The target was a DUF2255 family protein from a Chloroflexota bacterium. Its binding site spanned loops, strands and helices, with aromatic side chains lying among charged ones.

Target sequence: MKGMAKKSEDLLWKLAESDEVDIETRRDAKSPLHRTTIWIVPTEDGIYIRSYKGKKGRWYQEAIANPHVTIRVGRRKGAARAEPEHSPLVIRAVNAAYRKKYGERWPEETKEMFKRSILPTTLRLTPA

Starting binder, a helical miniprotein of 64 residues: SREEERRELEREVREAEEAVERGELTAPRAIHLLEKLLKRAKRLYKNSGSSAERKIRRLLDQVD

Predicted structure:
């Protein structure tokens, strides 16, 4: 199944190839914009992010309050919508994607992504 | 010794601060390192609120 269509969806998948991306978040249109460097993983079905600080992460709290976010790599950017993902099957695929992308280079940091405090912060990104 | 460990921790905190300021240390690698330093600070100073702990917490806020 195609997880995405056309050029805007291809852009987000291309941005997700980078090891690190910046996510821009704000609580609402009247609030300050914050840019945070995060990890990002593709799966067969979608593109996912997690907060390394769990639910206490500022960018995570802002994305929950306002799901319209921007993903940046250098000068490239893509608008996206961030929505919670709680499916156990998807969570397992996202875990495997983190292991595949980061596990050899950063094994300790990768294992932290699987903690009970962090798994519930899994967000699916779709092009906006 | 405990005193040598404190001096080493304080050096590592200064180095982390400089790397964060230069943009060379970013999340999640920054958060992982800073949380390890925070645990060491709590152990070495035996109370919350040490100068090292306060600086590490400020750095954690900066990188997220």
């Amino acid at each position: 199944m195609k997880g995405m269509a056309k050029k805007s969806e291809d852009l987000l998948w291309k941005l997700a190839e980078s090891d690190e991306v910046d996510i821009e978040t704000r609580r609402d249109a009247k609030s300050p914009l914050h840019r945070t460097t995060i990890w990002i993983v593709p799966t067969e079905d979608g593109i996912y992010i997690r907060s390394y600080k769990g639910k206490k992460g500022r960018w995570y709290q802002e994305a929950i309050a306002n799901p319209h976010v921007t993903i940046r790599v250098g000068r490239r950017k893509g608008a996206a919508r961030a929505e919670p993902e709680h499916s156990p099957l998807v969570i397992r695929a996202v875990n495997a994607a983190y292991r595949k992308k980061y596990g050899e280079r950063w094994p300790e940091e990768t294992k932290e992504m699987f903690k009970r405090s962090i798994l519930p912060t899994t967000l699916r990104l779709t092009p906006a | 010794s405990r005193e040598e460990e404190r001096r080493e921790l304080e050096r590592e905190v200064r180095e982390a601060e400089e790397a964060v300021e230069r943009g060379e240390l970013t999340a999640p690698r920054a958060i992982h390192l800073l949380e390890k330093l925070l645990k060491r600070a709590k152990r070495l100073y035996k109370n919350s609120g040490s100068s090292a702990e306060r600086k590490i917490r400020r750095l954690l806020d900066q990188v997220d």

All structures and binding effects described here were computed, and none was tested experimentally.

At the outset, binder Thr26 hydrogen-bonded to target Glu20. Along the binder's second helix, Pro28 rested against target Trp39 and Tyr52, Arg29 against target Trp106, and Ile31 and His32 against target Tyr52. The binder's terminal Asp64 formed a salt bridge with target Lys53. Each mutant was made from the best design so far, called the parent sequence, and compared with it.

The R2E, H32Y, A52P, Q62E mutant was predicted to bind about as well as the parent sequence, which was kept. Binder His32 had hydrogen-bonded to target Tyr52 and Glu108. Tyrosine lost those bonds but extended the packing to target Glu112, while the salt bridge from binder Lys36 to target Glu108 disappeared. Gains and losses may have cancelled. The other substituted positions made no lasting target contact.

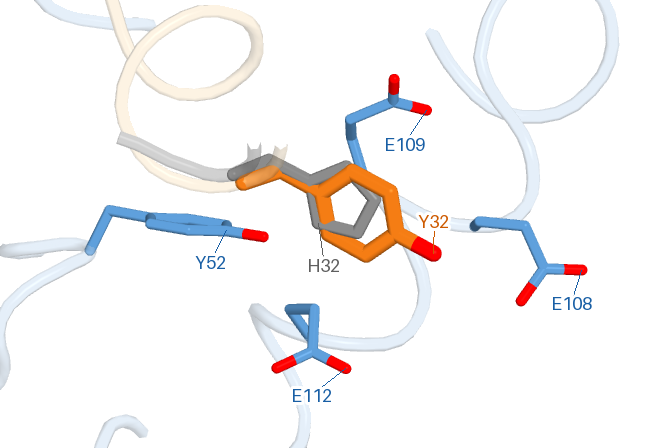
H32Y is shown with target Tyr52, Glu108, Glu109 and Glu112, with the old side chain gray, the new one orange and target residues blue. In every panel, a dashed line is a polar contact in that particular model; a bond that most other predictions lack is treated as absent in the text.

For the binder carrying E10R, I31Q, H32F and K39R, predicted association was disfavored relative to the parent sequence. No reliable binding arrangement emerged, so its contacts were unknown. Binder Ile31 had lain against target Tyr52 and Lys53, where polar glutamine may have fitted poorly, but no single substitution could be blamed.

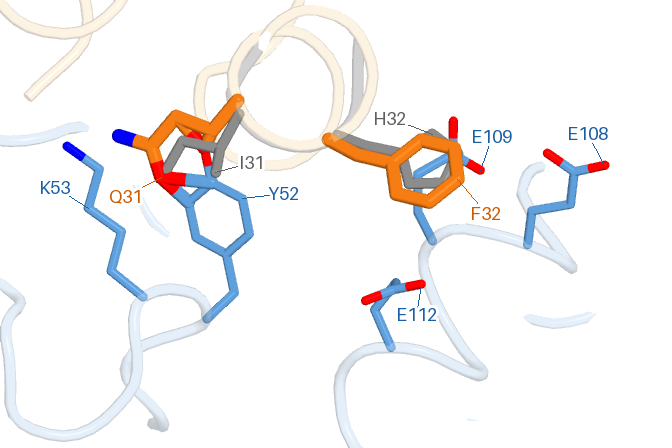
H32F and I31Q are shown with target Tyr52, Lys53, Glu108, Glu109 and Glu112.

The computed effect of H32F with E35K was strongly favorable, and this mutant became the parent sequence. Binder Phe32 gave up histidine's hydrogen bonds and packed against target Tyr52, Glu108, Glu109 and Glu112. Binder Glu35 had only grazed target Tyr52, whereas Lys35 hydrogen-bonded to its backbone. Binder Pro28 also gained contact with target Ile38, although binder Lys36 lost its salt bridge. An aromatic ring beside tyrosine and a positive charge near an acidic patch could both have helped, and their contributions were not separated.

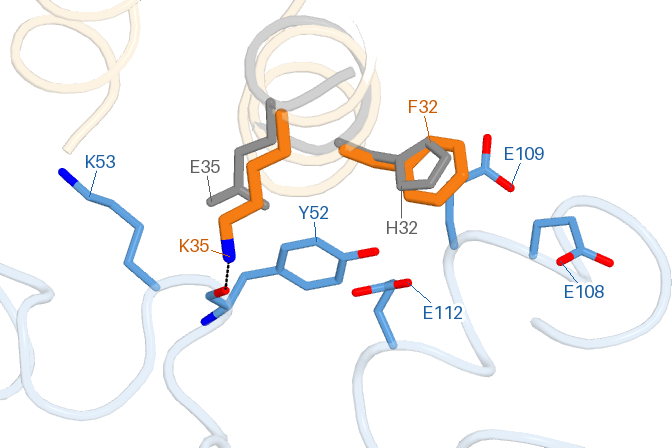
H32F and E35K are shown with target Tyr52, Lys53, Glu108, Glu109 and Glu112.

D64E greatly weakened predicted binding. In the new parent sequence, binder Asp64 nestled against target Thr36, Lys53 and Gly57 and hydrogen-bonded to the backbone of target Arg58 and Trp59. The mutant could not be placed reliably. Glutamate kept the charge but added a methylene group, probably carrying the carboxylate past those backbone partners.

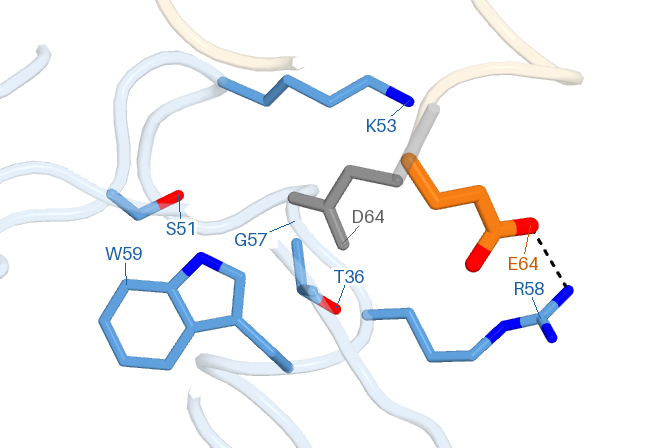
D64E is shown with target Thr36, Lys53, Gly57, Arg58 and Trp59.

Following R40A and L60W, the binder was expected to hold the target less tightly. Binder position 40 made no stable contact either way. On the third helix, Leu60 had only brushed target Lys53, while Trp60 packed against it and bonded to it through the binder backbone. Binder Lys35 gained a salt bridge to target Glu112, but binder Asp61 lost its bridge to target Lys53, and binder Asp64 left target Gly57. The bulky ring may have disturbed more than it contributed.

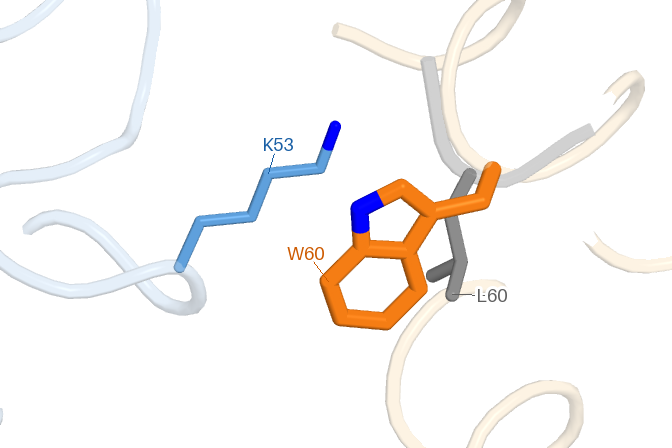
L60W is shown with target Lys53.

The P28I mutant was a far weaker predicted binder than the parent sequence and had no dependable placement. Binder Pro28 had fitted against target Ile38, Trp39 and Tyr52. Proline's compact ring suits both aromatic faces and the first turn of a helix, and branched isoleucine probably could not reproduce that fit.

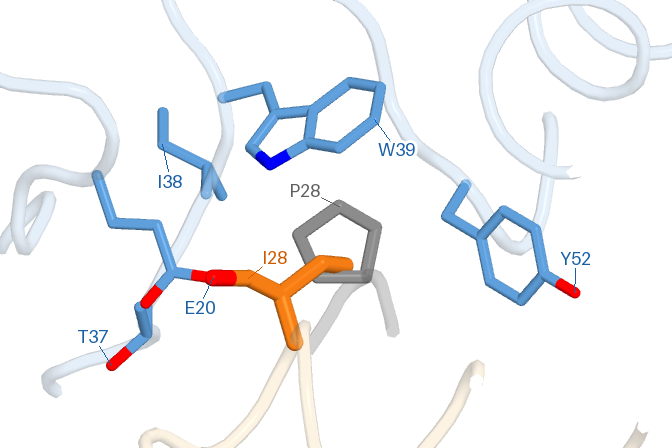
P28I is shown with target Glu20, Thr37, Ile38, Trp39 and Tyr52.

With P28I and D64E together, modelled association was strongly disfavored, and the bound geometry was uncertain. Each substitution had been damaging alone, and neither compensated for the other.

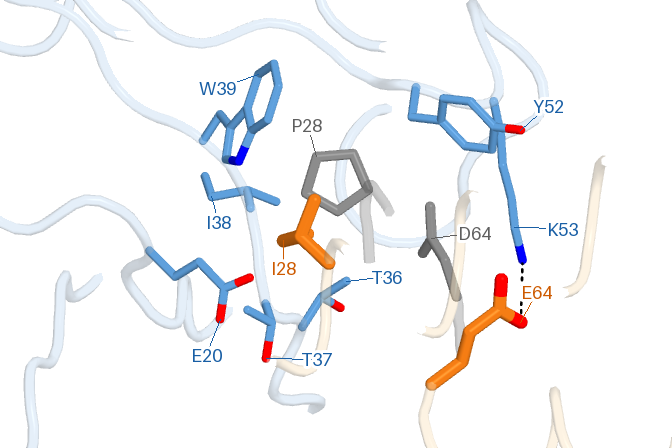
P28I and D64E are shown with target Thr36, Ile38, Trp39, Tyr52 and Lys53.

The predicted effect of P28I, K35M, N47S and S51R was strongly unfavorable. Binder Ile28 kept proline's partners and also reached target Glu20 and Thr37, while binder Arg29 gained a salt bridge to that glutamate. However, binder Met35 could not make lysine's hydrogen bond to target Tyr52, binder Phe32 traded target Glu108 and Glu112 for Trp39, and binder Asp61 lost its salt bridge. Binder positions 47 and 51 stayed off the interface. Wider contact at one position evidently did not ensure a better overall fit.

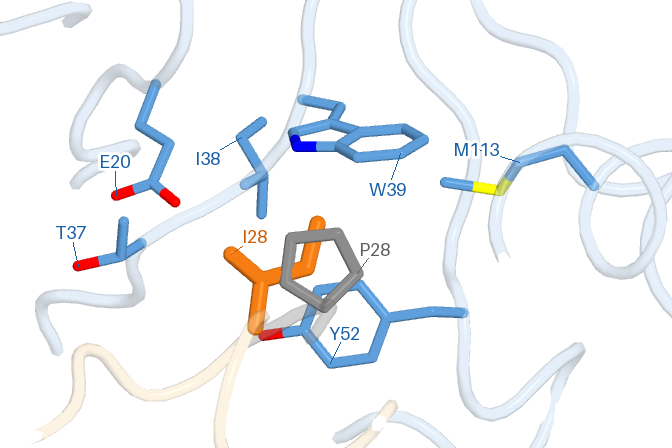
P28I is shown with target Glu20, Thr37, Ile38, Trp39, Tyr52 and Met113.

T26I, I31Y, F32Y and D64K together sharply weakened computed binding, leaving no trustworthy complex. Isoleucine removed the binder Thr26 hydroxyl that had bonded to target Glu20, and lysine could not accept the hydrogen bonds that binder Asp64 had received. Either loss might have mattered, as might crowding of target Tyr52 by the new tyrosines.

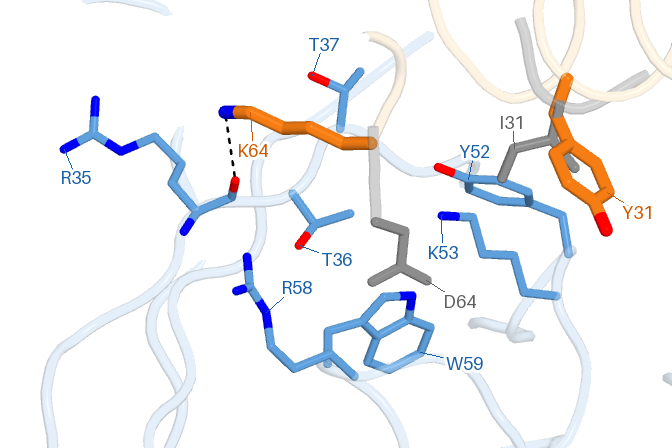
D64K and I31Y are shown with target Thr36, Tyr52, Lys53, Arg58 and Trp59.

After F32L, the binder was predicted to bind far less tightly, and its position on the target was unresolved. Binder Phe32 had spread across target Tyr52 and the nearby glutamates. Leucine is also hydrophobic, so this particular binding arrangement seemed to need the broad, flat ring.

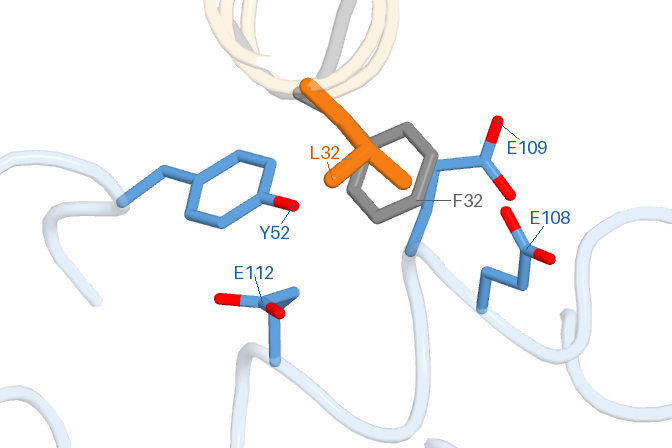
F32L is shown with target Tyr52, Glu108, Glu109 and Glu112.

The P28I, F32Y, S48G, K55E mutant was modelled as a much weaker binder, with no reliable contacts to inspect. Binder Ser48 and Lys55 had lain outside the interface. Losing Pro28 from the binder could have sufficed, so the result said little about its Tyr32.

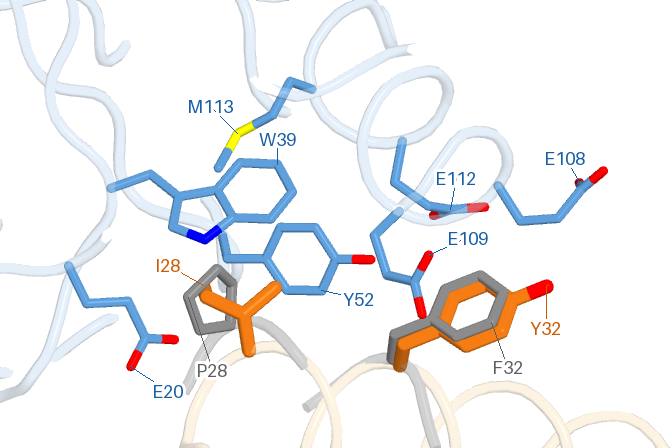
P28I and F32Y are shown with target Trp39, Tyr52, Glu108, Glu109 and Glu112.

For the binder carrying I31L and D64E, computed association was heavily disfavored, and no clear binding mode appeared. D64E alone had behaved similarly, which obscured whatever leucine did beside target Tyr52 and Lys53.

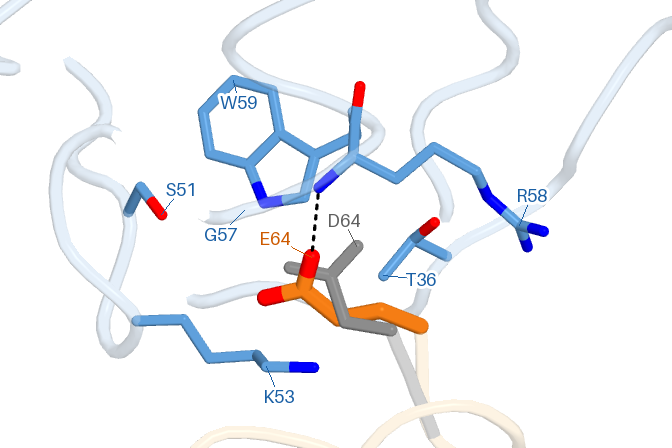
D64E is shown with target Thr36, Ser51, Lys53, Gly57, Arg58 and Trp59.

The expected effect of A27H, P28F, I31Y and L60W on binding was very unfavorable. Every substitution enlarged a side chain at or near the interface, including the binder's Pro28 and Ile31 against target Tyr52. Crowding was plausible, but the complex was too uncertain to confirm it.

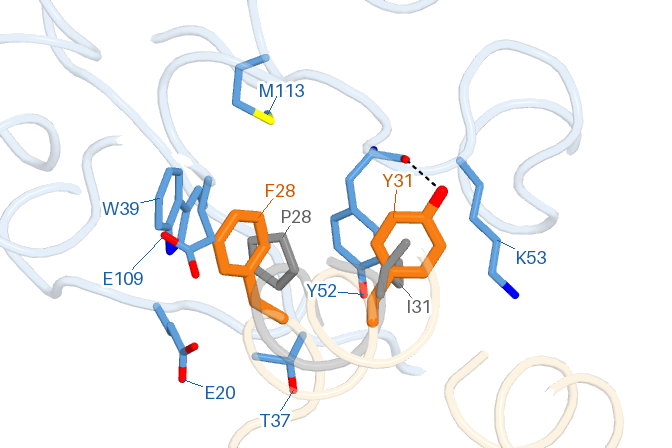
P28F and I31Y are shown with target Trp39, Tyr52, Lys53, Glu109 and Met113.

R29K, F32S, D61E and D64F together strengthened predicted binding, and all were carried into the parent sequence. The binder shifted on the target. Its Phe64 replaced aspartate's side-chain bonds with packing against target Trp39 and Tyr52, while its backbone bonded to target Trp59 and the backbone of target Thr37. Where binder Asp61 had paired with target Lys53, Glu61 formed a salt bridge with target Arg58 and used its backbone to bond to target Thr36 and Arg58.

Binder Lys29 kept arginine's contact with target Trp106, now joined there by binder Pro28 and Thr26, the latter having left target Glu20 and Thr37. Binder Ser32 made no lasting contact. The new interactions near the chain's end may have made the ring at position 32 dispensable, although no substitution was tested alone.

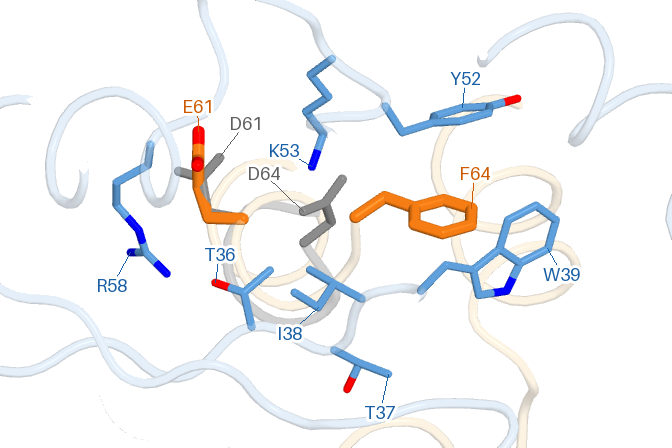
D64F and D61E are shown with target Thr36, Thr37, Trp39, Tyr52, Lys53 and Arg58, with the old binder laid onto the new pose.

Following L25M, A27G, E61L and V63I, the binder was expected to bind much less tightly and could not be positioned with confidence. Leucine removed the binder Glu61 charge that had paired with target Arg58. Glycine may also have loosened the helix at binder Ala27, whose backbone had bonded to target Glu20. Binder Leu25 had only skimmed the target and Val63 had bonded through its backbone, so their roles were less clear.

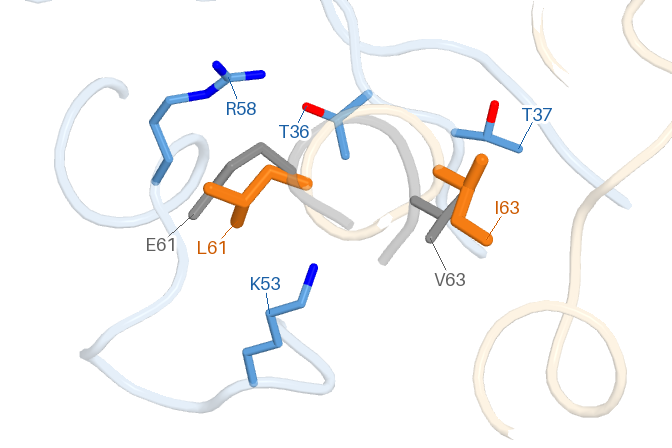
E61L and V63I are shown with target Thr36, Thr37, Lys53 and Arg58, with the mutant laid onto the earlier design's pose.

The I31L mutant was a stronger predicted binder than the parent sequence and was kept. Both isoleucine and leucine lay against target Tyr52, so the contacts did not explain the gain. Leucine's greater preference for helices, or its different branching, may have helped. Its earlier appearance beside D64E, in another parent sequence, had revealed no such benefit.

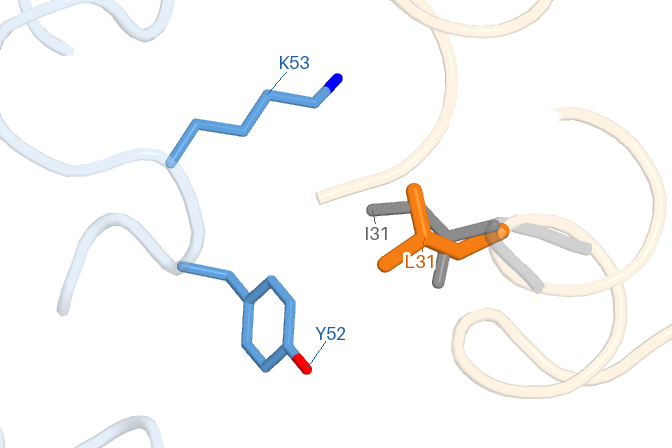
I31L is shown with target Tyr52 and Lys53.

This mutant was the best design overall and was predicted to bind far better than the starting binder, from which it differed by R29K, I31L, H32S, E35K, D61E and D64F.

Final sequence: SREEERRELEREVREAEEAVERGELTAPKALSLLKKLLKRAKRLYKNSGSSAERKIRRLLEQVF

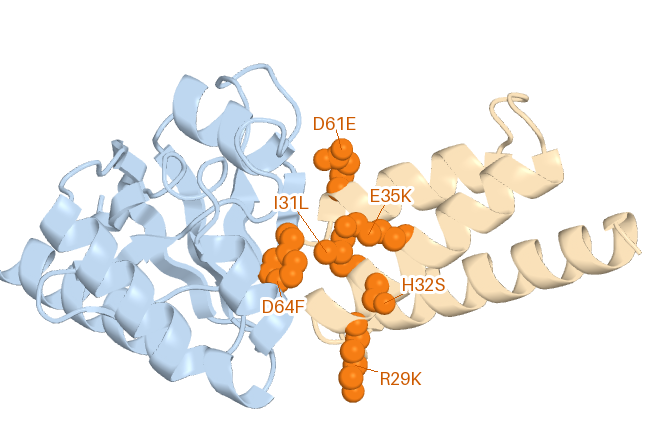
The whole final complex is shown with the target pale blue, the binder pale orange and side chains that differ from the start as orange spheres.

The predictions favored a binder that covered the target's aromatic residues with well-fitted side chains: compact Pro28 against target Trp39 and Trp106, Leu31 against target Tyr52, aromatic Phe64 against target Trp39 and Tyr52, and Thr26 and Lys29 against target Trp106. The best design also paired acidic Glu61 with target Arg58, and used its backbone at position 27 and positions 60 to 64 to bond to target Glu20, Thr36, Thr37, Lys53, Arg58 and Trp59.

The predictions argued against larger residues at binder position 28 and, less directly, against tyrosine at 31, tryptophan at 60 or loss of the acid at 61. Positions 32 and 64 appeared to depend on how the binder sat. The earlier arrangement preferred Phe32 to leucine and Asp64 to glutamate, whereas the shifted one accommodated a small Ser32 and placed an aromatic ring at the end of the chain.